Our target was an HPt domain-containing protein from Halieaceae: MILGKFRAEIAGDIAALGELAASGDPEPIRALAHRLKGTCSNAQAMPISNVAKLLQTAMAAGDMSQAPGLINALQLERESLEQYLADKGL

Our starting binder was this nanobody: QVQLQESGGGLVQPGGSLRLSCAASGSIADISNMGWYRQVPGKERELVATISSNGRTLFADSARGRFTISRGNAKNTVYLQMNNLKPEDTAVYYCWSVIIGEPFDTTWGQGTQVTVSS

The predicted pose of the binder on its target:
Amino acid sequence: MILGKFRAEIAGDIAALGELAASGDPEPIRALAHRLKGTCSNAQAMPISNVAKLLQTAMAAGDMSQAPGLINALQLERESLEQYLADKGL
Amino acid sequence: QVQLQESGGGLVQPGGSLRLSCAASGSIADISNMGWYRQVPGKERELVATISSNGRTLFADSARGRFTISRGNAKNTVYLQMNNLKPEDTAVYYCWSVIIGEPFDTTWGQGTQVTVSS
Repeated sequence: MILGKFRAEIAGDIAALGELAASGDPEPIRALAHRLKGTCSNAQAMPISNVAKLLQTAMAAGDMSQAPGLINALQLERESLEQYLADKGL
Repeated sequence: QVQLQESGGGLVQPGGSLRLSCAASGSIADISNMGWYRQVPGKERELVATISSNGRTLFADSARGRFTISRGNAKNTVYLQMNNLKPEDTAVYYCWSVIIGEPFDTTWGQGTQVTVSS
């Protein structure tokens, strides 16, 4: 099921962002956030896509300080998506 | 739009406690995460703690075990209880939030000074 692969991809991407945040380099985070933004936008998962855009923007400005908070916000929005899907029996 | 206002900073002796408050106003229903950052002059701003709308918390290692974070009943206020304060905790503390409504944005308060000194 493509939905199952999408959900696993989002979870993996957010975990990878958490690991990258330890490096202190904003560019890999910006690039992954850009990809996550696009993937979620195409799937109409707009809250995740919008937080990913905020993360991409902060990293493009070199503002590493916001990475942990924004990555935590991504995890919250992923959890909200999971709850929505569970409520629909998916 | 959301505006954040901090309060509760001040001068305290080592080992003391302070409770910071951050009140949000405006489109507060759209706030998904709130939290606290701090900045020592000449250093990068760093995360202290965040709390999500569903109660999920995140703490920096320097804060874990000494600080707690909570949201008020109306969910438009966040509190940072700081115990066993050390001179290293001296910084300007900023409230921070993620807004998931229209527009999606992050926003910062004006900052409140915490000084831990004998």

The site lay on the target's helices, between Pro47 and Ser80, where hydrophobic residues such as Val51, Leu54, Leu70 and Leu76 sat among polar and charged ones. Residues are numbered sequentially along each chain, not by an antibody scheme. Every structure and every effect on binding you will meet here came from computational prediction, and nothing was measured. Each mutant was compared with the best design up to that point, which I'll call the parent.

## Mutant 1: position 100

Ile100→Leu, in CDR3, had a positive predicted effect. Isoleucine had only grazed the target's Glu77, whereas leucine packed against both Glu77 and Val51. The two side chains are the same size, so moving the branch point probably improved the fit. Elsewhere, binder Ser32 gained a hydrogen bond to target Glu77, while binder Arg45 lost its salt bridge to target Asp63. This became the parent.

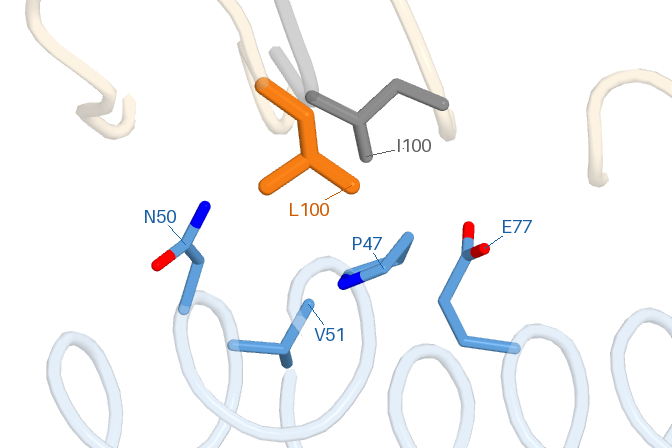
Ile100→Leu near target Pro47, Asn50, Val51 and Glu77, with the old side chain gray, the new one orange and target residues blue. Each close-up shows one of several predicted models, with close polar atoms joined by dashes; some don't hold up in repeat predictions, and the text doesn't count them.

## Mutant 2: position 56

With Arg56→His, in CDR2, computed binding went down. Arginine had formed a salt bridge with the target's Glu79, which a shorter, mostly neutral histidine is poorly suited to replace. The nanobody docked differently, with histidine hydrogen-bonding to target Asp63 and the backbone of Gln66. The salt bridge may therefore have helped set its orientation.

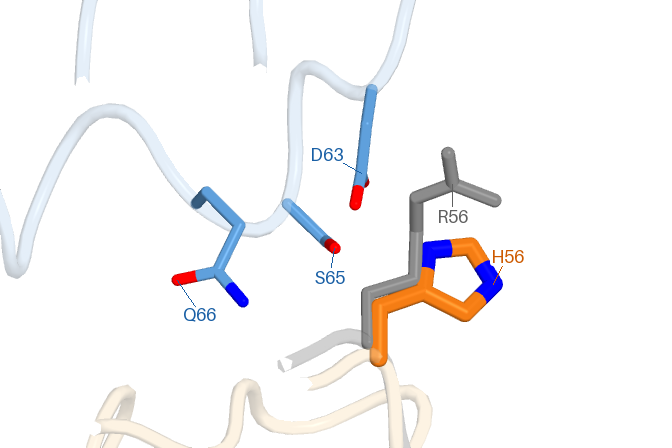
Arg56→His near target Asp63, Ser65 and Gln66, with the old binder laid onto the new pose.

## Mutant 3: position 106

The predicted effect of Thr106→Met, in CDR3, was negative. Threonine had hydrogen-bonded to the target's Gln66; methionine instead lay against Leu54, Gln66 and Leu70. Binder Trp96 lost its own hydrogen bond to that glutamine too. Apparently the added packing did not make up for these polar contacts.

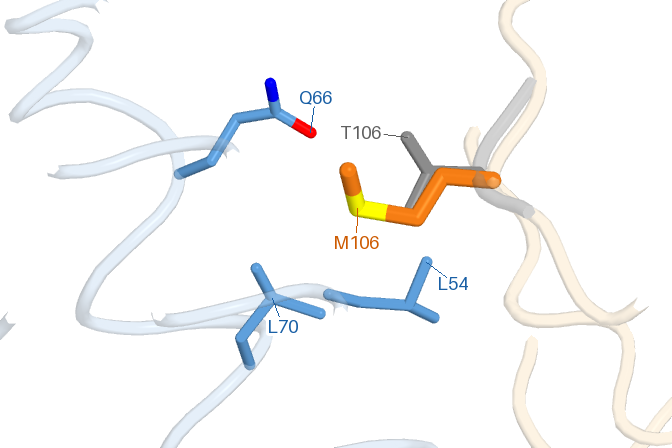
Thr106→Met beside target Leu54, Gln66 and Leu70.

## Mutant 4: positions 32 and 98

Ser32→Tyr + Val98→Ile sent computed binding sharply down. In CDR1, tyrosine kept the hydrogen bond to target Glu77, and in CDR3, isoleucine firmed up a light contact with target Leu70. But binder Asn33, Ser52 and Leu100 lost their packing against target Ala73, Leu76 and Val51, respectively. Extra bulk may have displaced them, though we cannot say which substitution was responsible.

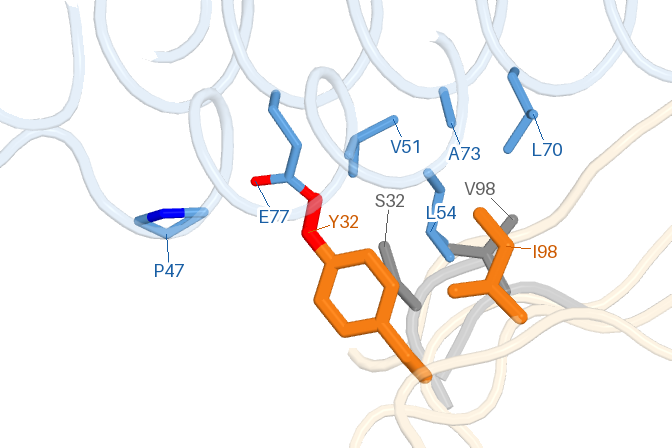
Ser32→Tyr + Val98→Ile among target Val51, Leu54, Leu70, Ala73 and Glu77.

## Mutant 5: positions 96 and 106

For Trp96→Gln + Thr106→Glu, both in CDR3, the predicted effect was strongly negative. Both original residues had hydrogen-bonded to the target's Gln66, and the tryptophan had also covered Gly69 and Leu70. The mutant could not be placed reliably on the target. Losing a broad ring and adding a charge were both plausible causes.

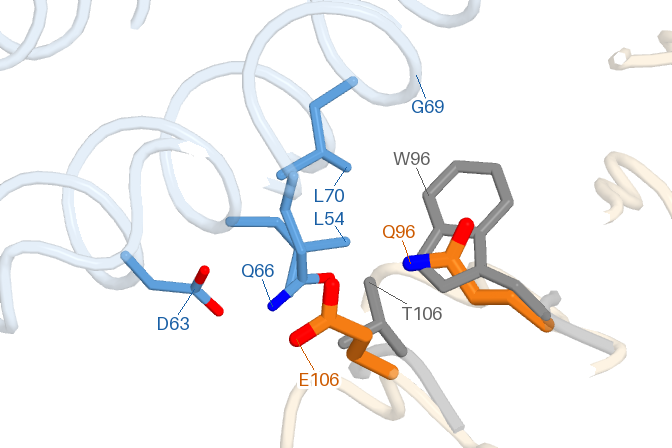
Trp96→Gln + Thr106→Glu laid onto the parent's pose, near target Gln66, Gly69 and Leu70.

## Mutant 6: positions 50 and 96

Computed binding fell steeply with Thr50→Tyr + Trp96→Thr. Binder Thr50, in CDR2, had only brushed target Gly69 and Asn72, and again no dependable pose emerged. This mutant and the previous one both lacked the binder's Trp96, which suggested that the ring was an anchor, although neither tested its loss alone.

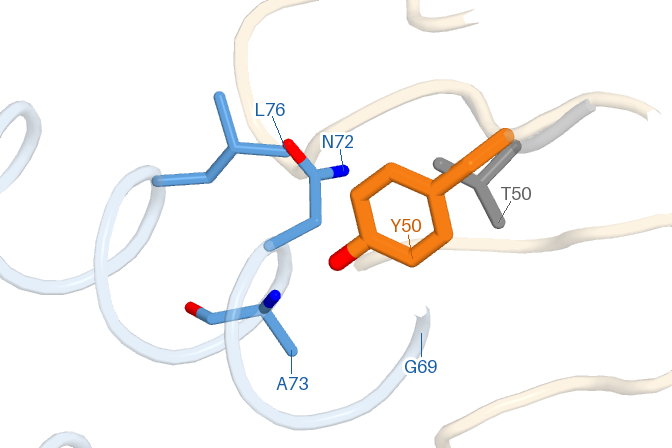
Thr50→Tyr laid onto the parent's pose, near target Gly69, Asn72, Ala73 and Leu76.

## Mutant 7: position 33

Asn33→Val, in CDR1, sent computed binding sharply up. Asparagine had rested on the target's Ala73; valine reached Leu76 as well. A compact hydrocarbon side chain probably suited this nonpolar patch better than an amide did. Binder Leu47, Thr50 and Leu58 also gained packing against target Gly69, Asn72 and Gln75, respectively, while binder Leu100 eased away from target Glu77. This was the new parent.

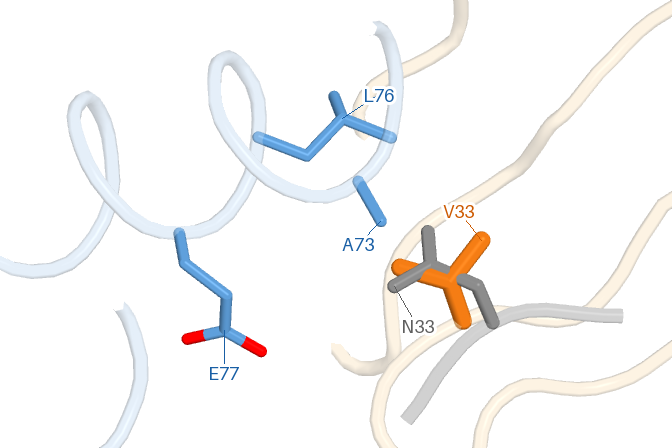
Asn33→Val beside target Ala73, Leu76 and Glu77.

## Mutant 8: positions 58 and 100

Leu58→Phe + Leu100→Lys had a large negative predicted effect. In the parent, Leu100 lay against target Pro47, Asn50 and Val51; lysine traded that packing for a salt bridge with Glu77. In CDR2, phenylalanine kept target Asn72 but lost Gln75 and Leu76. The new charge pair seemingly could not offset packing lost at both positions.

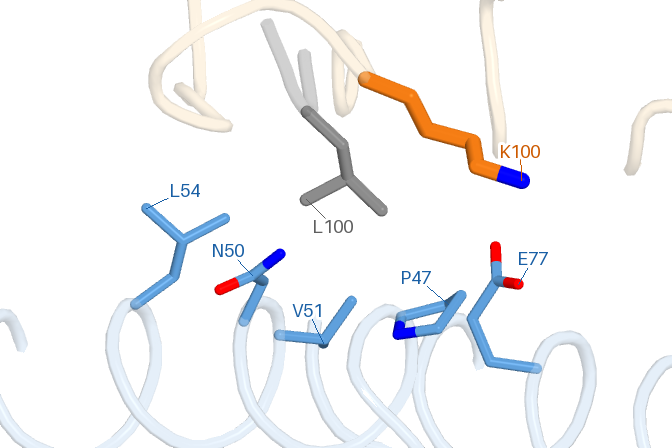
Leu100→Lys among target Pro47, Asn50, Val51, Leu54 and Glu77.

## Mutant 9: positions 32 and 104

With Ser32→Val + Phe104→Leu, computed binding went up. Valine gave up serine's hydrogen bond to target Glu77, which thus appeared dispensable. In CDR3, leucine kept phenylalanine's contacts with target Asn50 and Leu54 and added Lys53. It may have nestled more easily against the helix than a rigid ring, but the credit belonged to the pair, and both were carried forward.

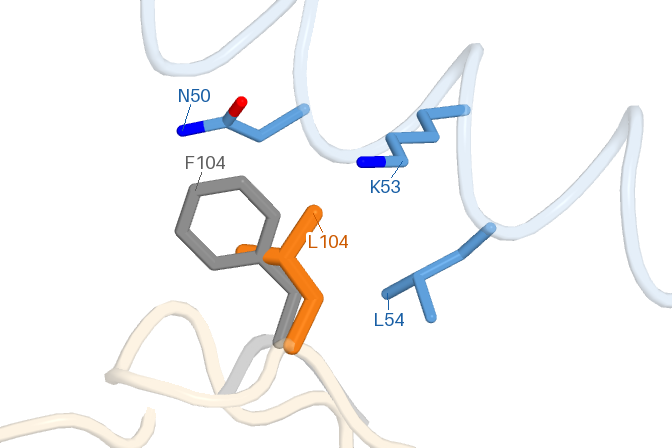
Phe104→Leu beside target Asn50, Lys53 and Leu54.

## Mutant 10: position 98

The predicted effect of Val98→Phe was strongly negative. Valine had sat in light contact with target Val51, Leu54, Leu70 and Ala73. You might have read that as a cavity to fill, yet phenylalanine left no trustworthy pose. The space was probably too small for a ring.

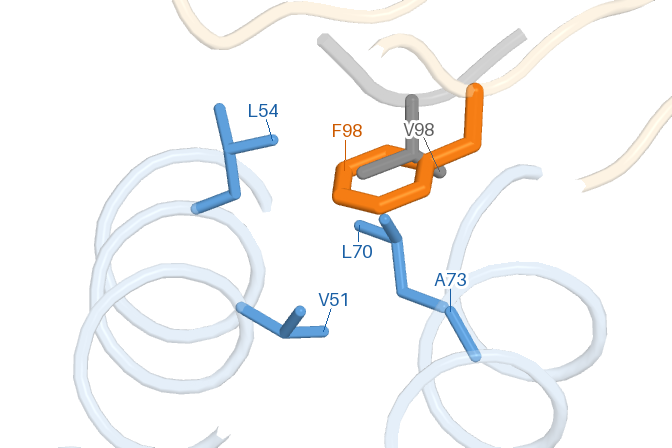
Val98→Phe with target Val51, Leu54, Leu70 and Ala73.

## Mutant 11: positions 98 and 102

Val98→Ile + Glu102→Gly lowered computed binding. Isoleucine again pressed against target Leu70, while binder position 102, in CDR3, made no lasting contact before or after. The contacts did not explain the drop; crowding by isoleucine or a looser loop with glycine were both possible.

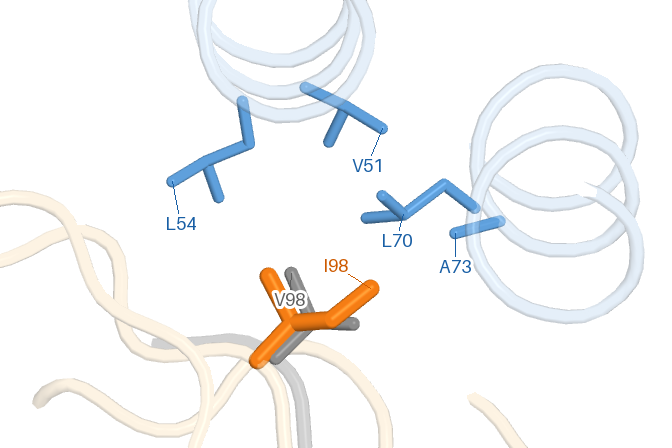
Val98→Ile with target Val51, Leu54, Leu70 and Ala73.

## Mutant 12: positions 50 and 57

In CDR2, Thr50→Ser + Thr57→Ile had a negative predicted effect. The parent's Thr50 had both packed against and hydrogen-bonded to target Asn72, which serine merely skimmed. Binder position 57 stayed at the fringe of target Leu76. Perhaps the methyl group of Thr50 had held its hydroxyl in place, though the two substitutions were not separated.

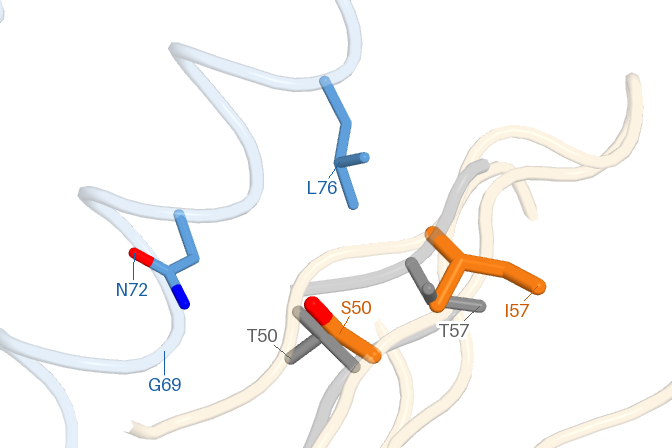
Thr50→Ser + Thr57→Ile near target Gly69, Asn72 and Leu76.

## Mutant 13: positions 104 and 106

Leu104→Glu + Thr106→Gly drove computed binding far down. Leucine's packing against target Asn50, Lys53 and Leu54 disappeared, as did threonine's hydrogen bond to Gln66, and binder Leu100 lost target Val51. Glutamate found no steady partner, not even the target's Lys53. Together, the substitutions probably loosened this stretch of CDR3.

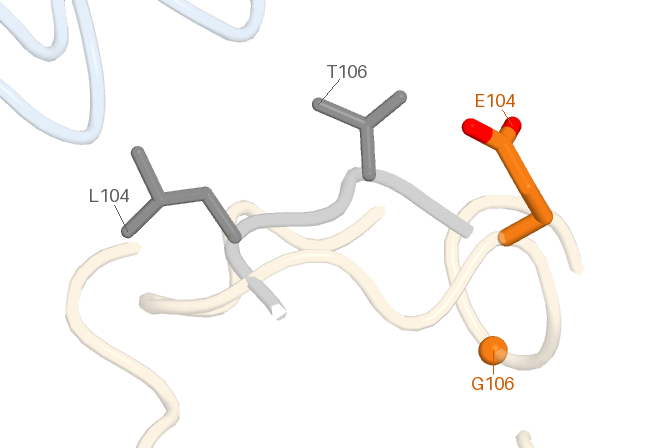
Leu104→Glu + Thr106→Gly, with the old binder laid onto the new pose and no target residue close enough to draw.

## Mutant 14: positions 52 and 104

For Ser52→Tyr + Leu104→Tyr, the predicted effect was large and negative. Binder Tyr104 kept leucine's partners. In CDR2, Ser52 had touched target Leu76, and tyrosine added packing with Asn72 and Ala73, plus hydrogen bonds to Asn72 and the Gly69 backbone. However, binder Val33 lost target Ala73 and Leu76, and binder Thr50 lost its packing against Asn72. Tyr52 may have crowded out its neighbours, though Tyr104 could also have contributed.

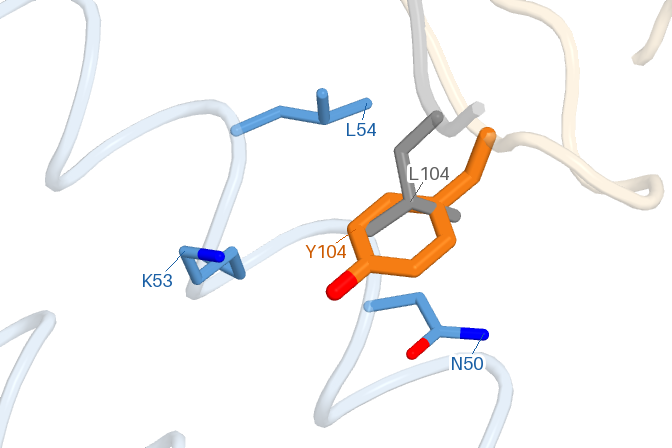
Leu104→Tyr beside target Asn50, Lys53 and Leu54.

## Mutant 15: position 104

With Leu104→Gly alone, computed binding went down. Of leucine's packing against target Asn50, Lys53 and Leu54, only a faint touch of Leu54 remained. This single substitution suggested that the side chain there was making a useful contribution.

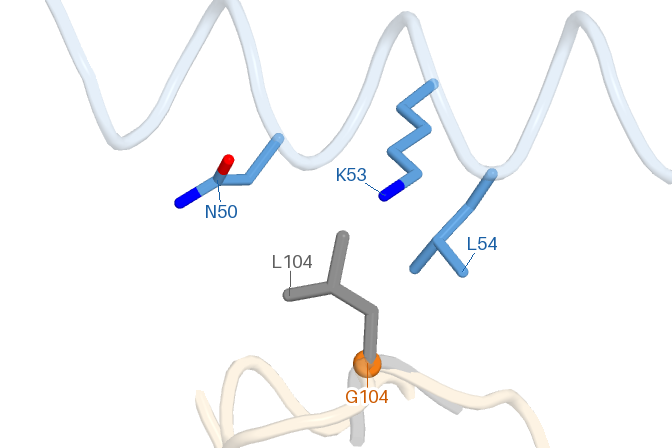
Leu104→Gly beside target Asn50, Lys53 and Leu54.

## Mutant 16: positions 33 and 106

Val33→Phe + Thr106→Ser brought computed binding down steeply. Serine preserved the hydrogen bond to target Gln66, and phenylalanine added target Glu77 to Ala73 and Leu76. Yet binder Thr50, Ser52 and Leu100 lost packing against target Asn72, Leu76 and Pro47, respectively. The ring may have propped the surfaces apart, although it was not tested alone.

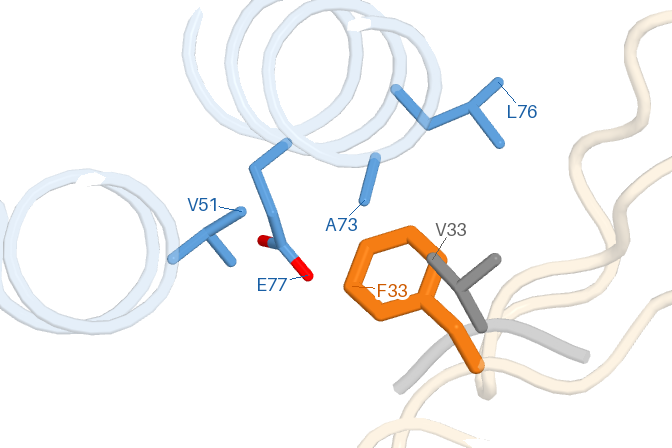
Val33→Phe among target Val51, Ala73, Leu76 and Glu77.

## What this target wants

The best design was mutant 9, carrying Ser32→Val + Asn33→Val + Ile100→Leu + Phe104→Leu. Its interface was confidently modelled, and its computed binding was far above that of the starting nanobody.

Here is its sequence: QVQLQESGGGLVQPGGSLRLSCAASGSIADIVVMGWYRQVPGKERELVATISSNGRTLFADSARGRFTISRGNAKNTVYLQMNNLKPEDTAVYYCWSVILGEPLDTTWGQGTQVTVSS

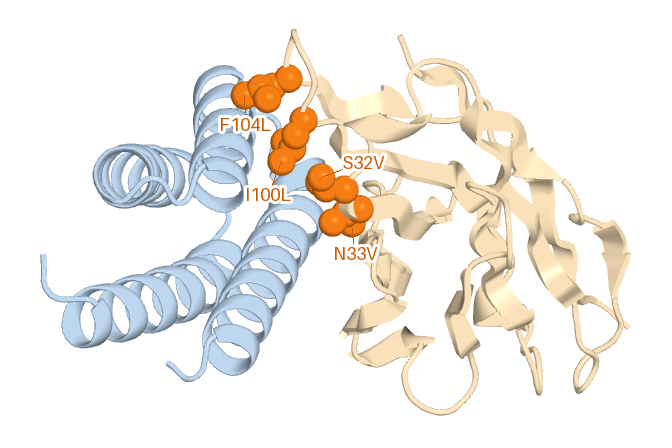
The final complex, with the target pale blue, the binder pale orange and the side chains that differ from the start as orange spheres.

So what should you take away? The predictions favored modestly sized aliphatic side chains on the binder: valine at 33 against target Ala73 and Leu76, leucine at 100 against target Pro47, Asn50 and Val51, and leucine at 104 against target Asn50, Lys53 and Leu54. Paired substitutions also argued for keeping binder Trp96 over target Gly69 and Leu70, and binder Leu58 against target Asn72, Gln75 and Leu76.

Around that packing, they favored retaining the binder's polar links: Trp96 and Thr106 to target Gln66, Thr50 to target Asn72, and Arg56 to target Glu79. They disfavored enlarging binder Val98 or stripping the side chain from 104, along with mutants that put rings at 32, 33, 50 or 52, or charges at 100 or 104. New contacts at one residue tended not to pay when its neighbours lost their fit.